Student: How does a binder grip a surface where hydrophobic side chains and open backbone groups lie among charges of both signs? That is the problem for this 70-residue minibinder against an FHA domain-containing protein from Arcanobacterium.

Target: MDNEFNTRDQWQDPTATSRFSAISQHPDAPLASRGLDAEDIATINALPESSAILIALNGPNIGARFLLNADNVLVGRHIKADIFLDDVTVSRKHAIFARTPEGFVVRDQNSLNGTYVNMKQVDEAALCDGDEVRIGKYQLTFYSSPKAAQ

Starting binder: PEELVKQVKKILSDPKKRELFIKYGKKFGMYQMSDEQYIRAVKNKNHPLYKNMRYYLKFFKEEVEEELNQ

Computed backbone of the complex, before any changes:
Amino acid sequence: MDNEFNTRDQWQDPTATSRFSAISQHPDAPLASRGLDAEDIATINALPESSAILIALNGPNIGARFLLNADNVLVGRHIKADIFLDDVTVSRKHAIFARTPEGFVVRDQNSLNGTYVNMKQVDEAALCDGDEVRIGKYQLTFYSSPKAAQ
Amino acid sequence: PEELVKQVKKILSDPKKRELFIKYGKKFGMYQMSDEQYIRAVKNKNHPLYKNMRYYLKFFKEEVEEELNQ
């Protein structure tokens, strides 16, 4: 086995566990120190103008990346949601990520379990880079495009 | 699992389907995934993205490939 496996694809990889332990605390650290691998950083830096990304750095879908490239992005357990999270802890229409002139906001859609930003339950919250949004058992970290609008 | 791998490889071998498969994968958490990452996600039921890939393959067949065949 030459390169062995990409550790990001291993669900029981001890490296993934150590990575969680190393990155648990502060969103004010540089991107490289927040548990983002080189591919995550490249993906963020290549984001289209006025777009954003949700990256699962923790939780049951580690490695998932969801692009936010529309004015309204519905997250829910229903297959017709724009972002599909299939777990009973996620409501069918759980939350919307809405694009505004100032950036993205997340709006809870009367979900059963609520929507949390940095462990605080919200009805609506503006999102900053490194914010962790919890929807059910899923933990999704937000990053906006670094590209200027134009 | 071997059936899902064959489905993914068949999609990725068709240039038109490949383009659409990459385009729509972001709904299921697959934004900027490589070909090898797609295949690894369906090879093992314990992969963190296995469930996402199963739903995505169903979505792709029913919603995207049907549009191609109209």

Tutor: Every structure and change in binding here is a prediction, not a measurement. Initially, binder Tyr31 lies against target Thr43, Ile53, Arg65 and Leu67, while binder Phe28 and Tyr55 cover target Ile79 and Phe84. Binder Lys27 and Gly29 make backbone hydrogen bonds with target Phe84 and Arg65, respectively.

Student: With that binder as the baseline, what does p.Tyr31Gln + p.Arg40Ala + p.Asn44Lys do?

Tutor: The calculation disfavors this candidate and cannot place it reliably. Of the replaced residues, only Tyr31 steadily touches the target, so losing its ring is the likeliest cause, though the mutations are not separated.

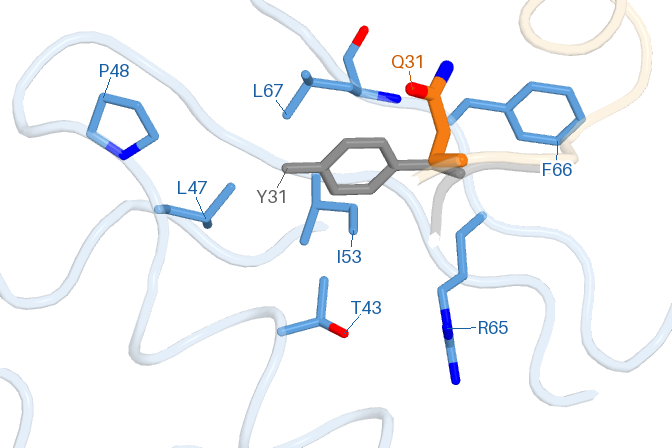
Binder p.Tyr31Gln, old side chain gray and new orange, with target residues including Ile53, Arg65 and Leu67 in blue. Throughout, dashed lines are the polar contacts of just the one model drawn; the discussion ignores those that don't recur across predictions.

Student: And p.Lys51Trp + p.Asn52Tyr?

Tutor: Predicted binding is about the same, so the baseline stays. In a shifted pose, tryptophan loses lysine's hydrogen bond to the target's Asp86 backbone, while tyrosine meets target Asn61 and bonds to the backbone of target Phe84. Loss and gain may cancel.

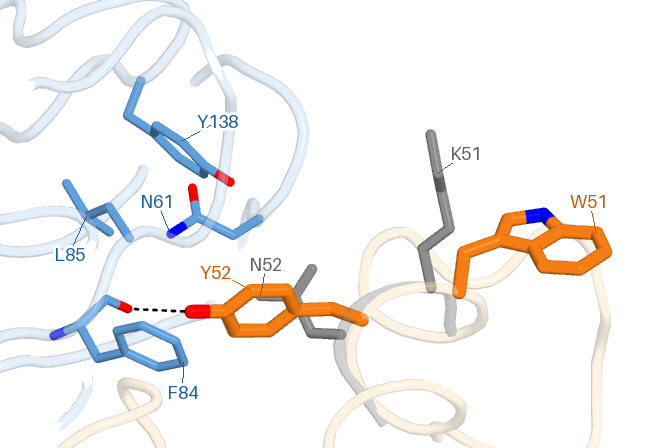
Binder p.Lys51Trp + p.Asn52Tyr near target Asn61 and Phe84, with the old binder laid onto the new pose.

Student: What about p.Lys26Arg + p.Lys27Gln?

Tutor: The calculation has no clear preference. Binder position 26 still rests on target Leu67. Binder Gln27 keeps hydrogen bonds to the target backbone at Ile79 and Phe84, losing the one at Ala81, which seems dispensable.

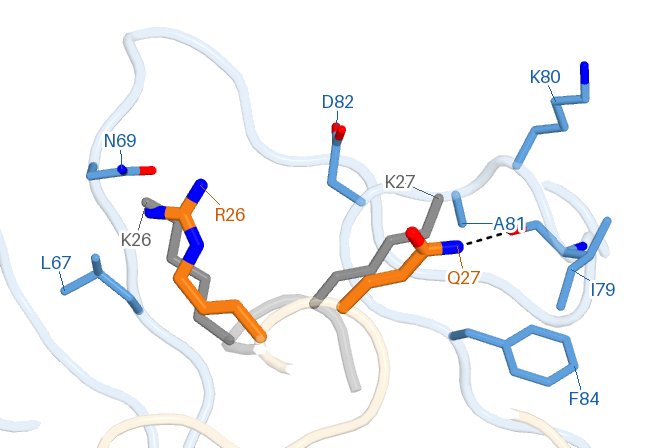
Binder p.Lys26Arg + p.Lys27Gln with target Leu67, Ile79, Ala81 and Phe84.

Student: How does p.Tyr55Gln fare?

Tutor: It is strongly favored by the calculation and becomes the baseline. Glutamine gives up tyrosine's packing against target Ile79 and Phe84 but still touches and hydrogen-bonds to target Asp86. A flexible polar side chain may suit that carboxylate better than a bulky ring.

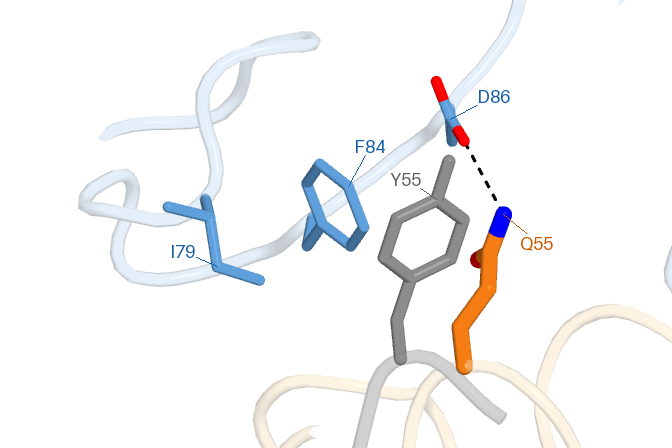
Binder p.Tyr55Gln with target Ile79, Phe84 and Asp86.

Student: What happens with p.Lys27Ala + p.Tyr31Lys?

Tutor: The calculation strongly disfavors it, and its placement is uncertain. Alanine cannot make lysine's side-chain hydrogen bonds to target Ile79 and Ala81, and a charged chain replaces the ring against target Ile53 and Leu67. Either could hurt.

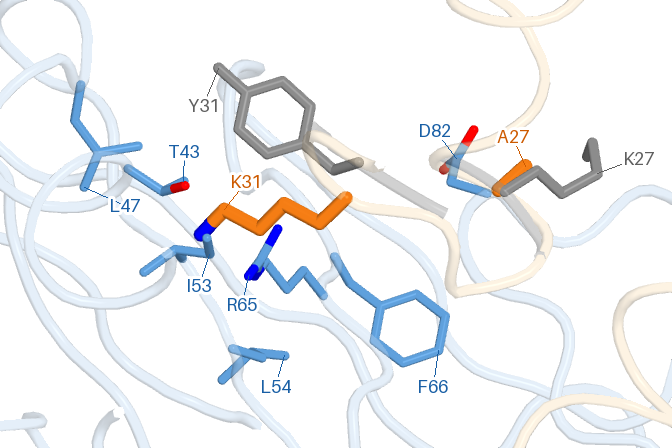
Binder p.Lys27Ala + p.Tyr31Lys laid onto the earlier pose, near target Ile53, Arg65 and Asp82.

Student: And p.Tyr31Lys + p.Lys51His?

Tutor: It is also strongly disfavored, with no dependable pose. Binder Lys51, which bonds to the target's Asp86 backbone, is replaced without evident cost in an earlier candidate. Suspicion therefore falls on binder Lys31, a positive charge facing hydrophobic residues and target Arg65.

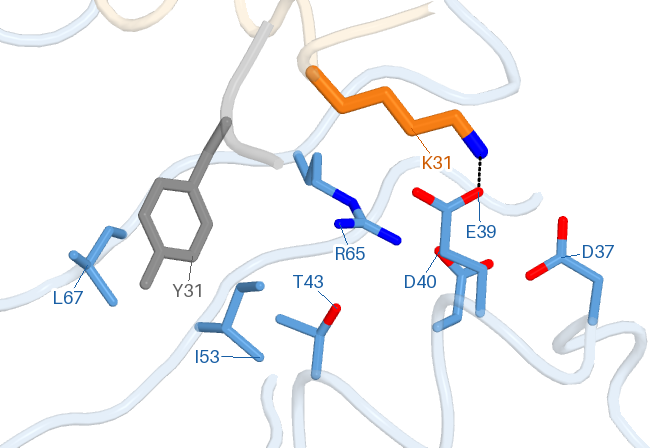
Binder p.Tyr31Lys with target Thr43, Ile53, Arg65 and Leu67.

Student: What of p.Lys27Tyr + p.Gly29Val + p.Pro48Ala?

Tutor: This candidate is heavily disfavored and yields no trustworthy complex. Valine may crowd binder Gly29's backbone pairing with target Arg65. But binder Lys27's side-chain bonds and Pro48's light touch around target Asn61 are also at stake.

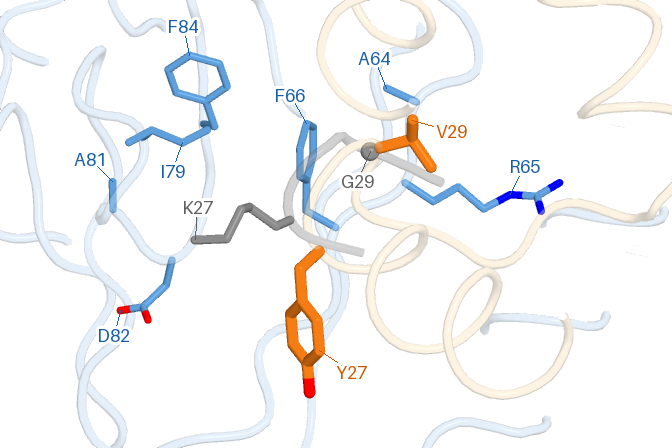
Binder p.Lys27Tyr + p.Gly29Val laid onto the earlier pose, near target Arg65, Ile79 and Phe84.

Student: How about p.Phe28Leu + p.Met33Gln + p.Leu49Met?

Tutor: The calculation disfavors it. The pose shifts, binder Gln33 picks up target Thr43 and Ala46, and binder position 49 trades target Asn61 for Gly63. Binder Leu28 keeps target Phe84 but loses Ile79, so poorer hydrophobic coverage may contribute.

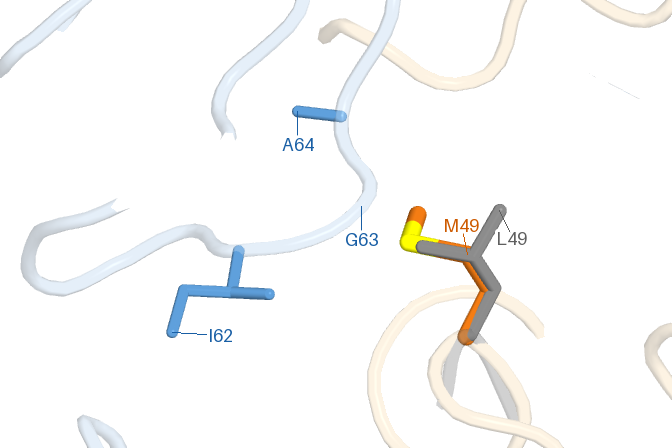
Binder p.Leu49Met near target Ile62, Gly63 and Ala64, with the old binder laid onto the new pose.

Student: And p.Tyr31Phe?

Tutor: It is disfavored by the calculation. Phenylalanine keeps tyrosine's contacts, although binder Lys51 loses its bond to target Asp86. The hydroxyl appears to matter, but the contacts do not show why.

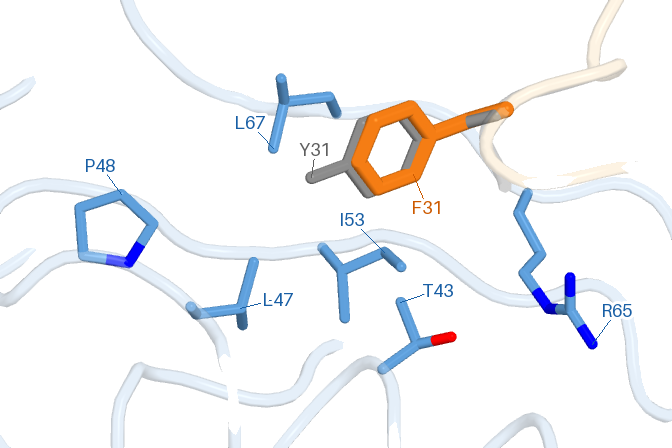
Binder p.Tyr31Phe with target Thr43, Ile53, Arg65 and Leu67.

Student: What does p.Met33Lys + p.Lys51Arg do?

Tutor: The calculation favors the pair, and both join the baseline. Where methionine only grazes target Arg65, lysine lies against it and hydrogen-bonds to the target's Gly63 backbone. Binder Arg51 retains the bond to the target's Asp86 backbone. The added contacts may outweigh repulsion from nearby target Arg65 and Lys137, though neither mutation can be credited alone.

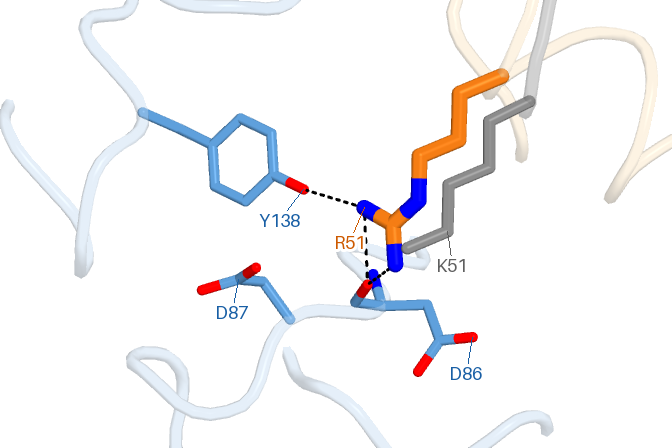
Binder p.Lys51Arg with target Asp86, Asp87 and Tyr138.

Student: And p.Gln32Gly + p.Arg40Asn + p.Gln55Arg?

Tutor: This candidate is favored and becomes the baseline. Binder Arg55 turns glutamine's hydrogen bond with target Asp86 into a salt bridge and packs against both that residue and target Phe84. Binder Gly32 loses target Thr43 but keeps its backbone bond to target Arg65, and binder position 40 still lacks steady contact. Charge pairing is a plausible cause, but it is not isolated.

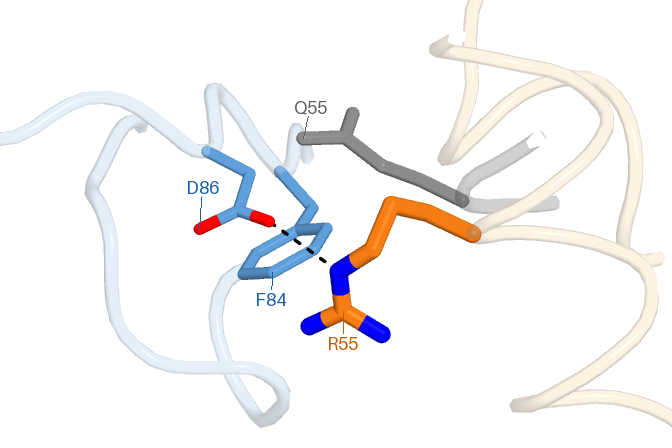
Binder p.Gln55Arg with target Phe84 and Asp86.

Student: How does p.Phe28Arg + p.Lys33Arg compare?

Tutor: It is strongly disfavored. Binder Arg33 largely preserves lysine's contacts, but binder Arg28 loses target Ile79, and neighboring binder Lys27 loses its bond to that residue and its packing against target Phe84. A charge probably suits this hydrophobic patch poorly.

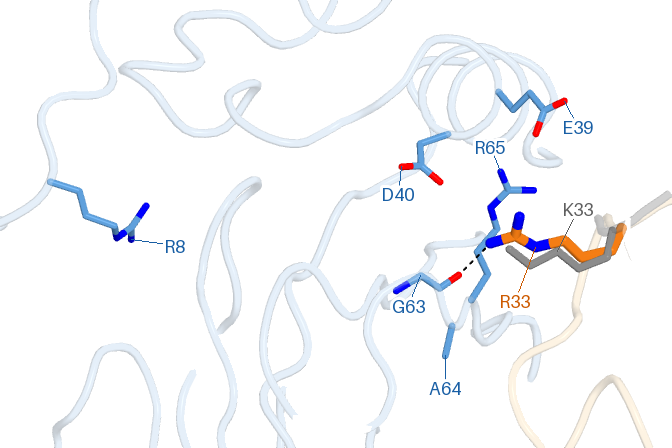
Binder p.Lys33Arg with target Arg8, Gly63 and Arg65.

Student: What about p.Lys43Met?

Tutor: It is neither favored nor disfavored. Neither side chain steadily touches the target, which likely explains the tie.

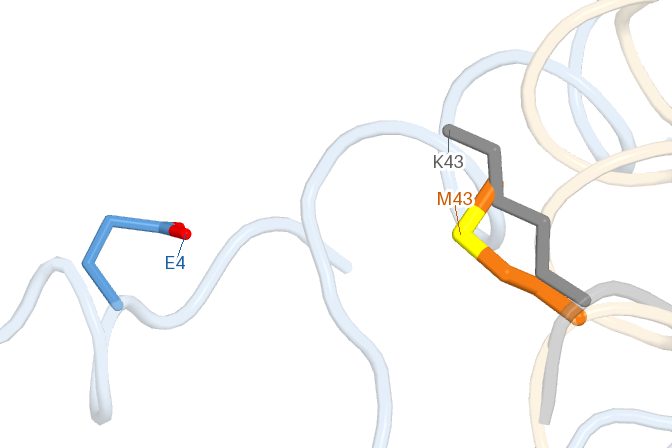
Binder p.Lys43Met with target Glu4.

Student: And p.Tyr31Ala + p.Asn44Gln + p.Leu49Phe?

Tutor: The calculation disfavors it by a wide margin. In a shifted pose, alanine keeps the backbone bond to target Arg65 but loses target Thr43, Ile53 and Leu67. Binder Phe49 retains only target Ala64, dropping Asn61 and Gly63, and binder Gln44 makes no lasting contact. Lost packing at either site may be responsible.

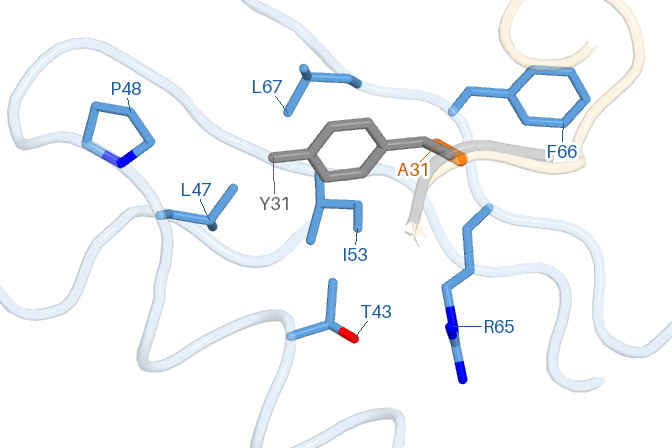
Binder p.Tyr31Ala with target Thr43, Ile53, Arg65 and Leu67.

Student: What comes of p.Ile22Leu + p.His47Lys?

Tutor: Computed binding stays roughly level. Binder position 22 has no steady contact either way, and lysine forfeits histidine's hydrogen bond to target Asp9, suggesting that bond adds little.

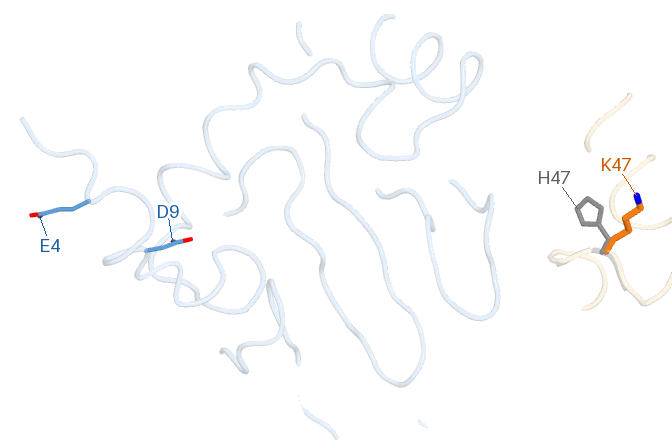
Binder p.His47Lys with target Glu4 and Asp9.

Student: And p.Pro48Asn?

Tutor: The calculation is indifferent, so the baseline holds. Asparagine rests against target Ile62 as proline does.

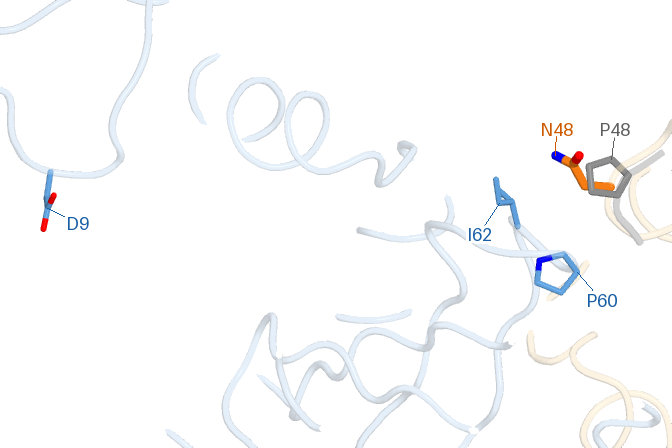
Binder p.Pro48Asn with target Asp9, Pro60 and Ile62.

Student: Which design comes out best overall?

Tutor: The one carrying p.Gln32Gly + p.Met33Lys + p.Arg40Asn + p.Lys51Arg + p.Tyr55Arg. The calculation strongly favors it over the start and models its interface confidently.

Final binder: PEELVKQVKKILSDPKKRELFIKYGKKFGMYGKSDEQYINAVKNKNHPLYRNMRRYLKFFKEEVEEELNQ

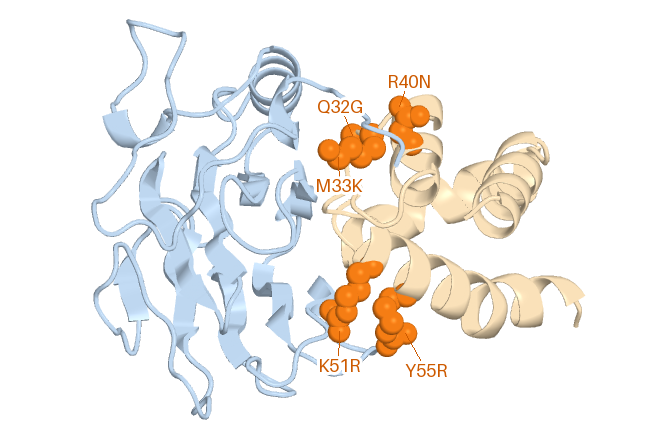
The final complex, target pale blue and binder pale orange, with side chains that differ from the start as orange spheres.

Student: So what does this target want from a binder?

Tutor: The predictions favor tyrosine at binder position 31, against target Thr43, Ile53, Arg65 and Leu67, where even phenylalanine falls short. They also favor keeping binder Phe28 across target Ile79 and Phe84, and the backbone hydrogen bonds of binder positions 27, 29, 31 and 32.

Facing target Asp86, they prefer a flexible hydrogen-bond donor at binder position 55: glutamine over tyrosine, and arginine in the best combination. Binder Lys33 and Arg51, which reach the target backbone, are favored as a pair, while binder positions 43, 47 and 48 tolerate the substitutions tried.

They argue against shrinking or charging binder residues 28 and 31, and possibly against enlarging binder Gly29, although most of that evidence comes from combined mutations.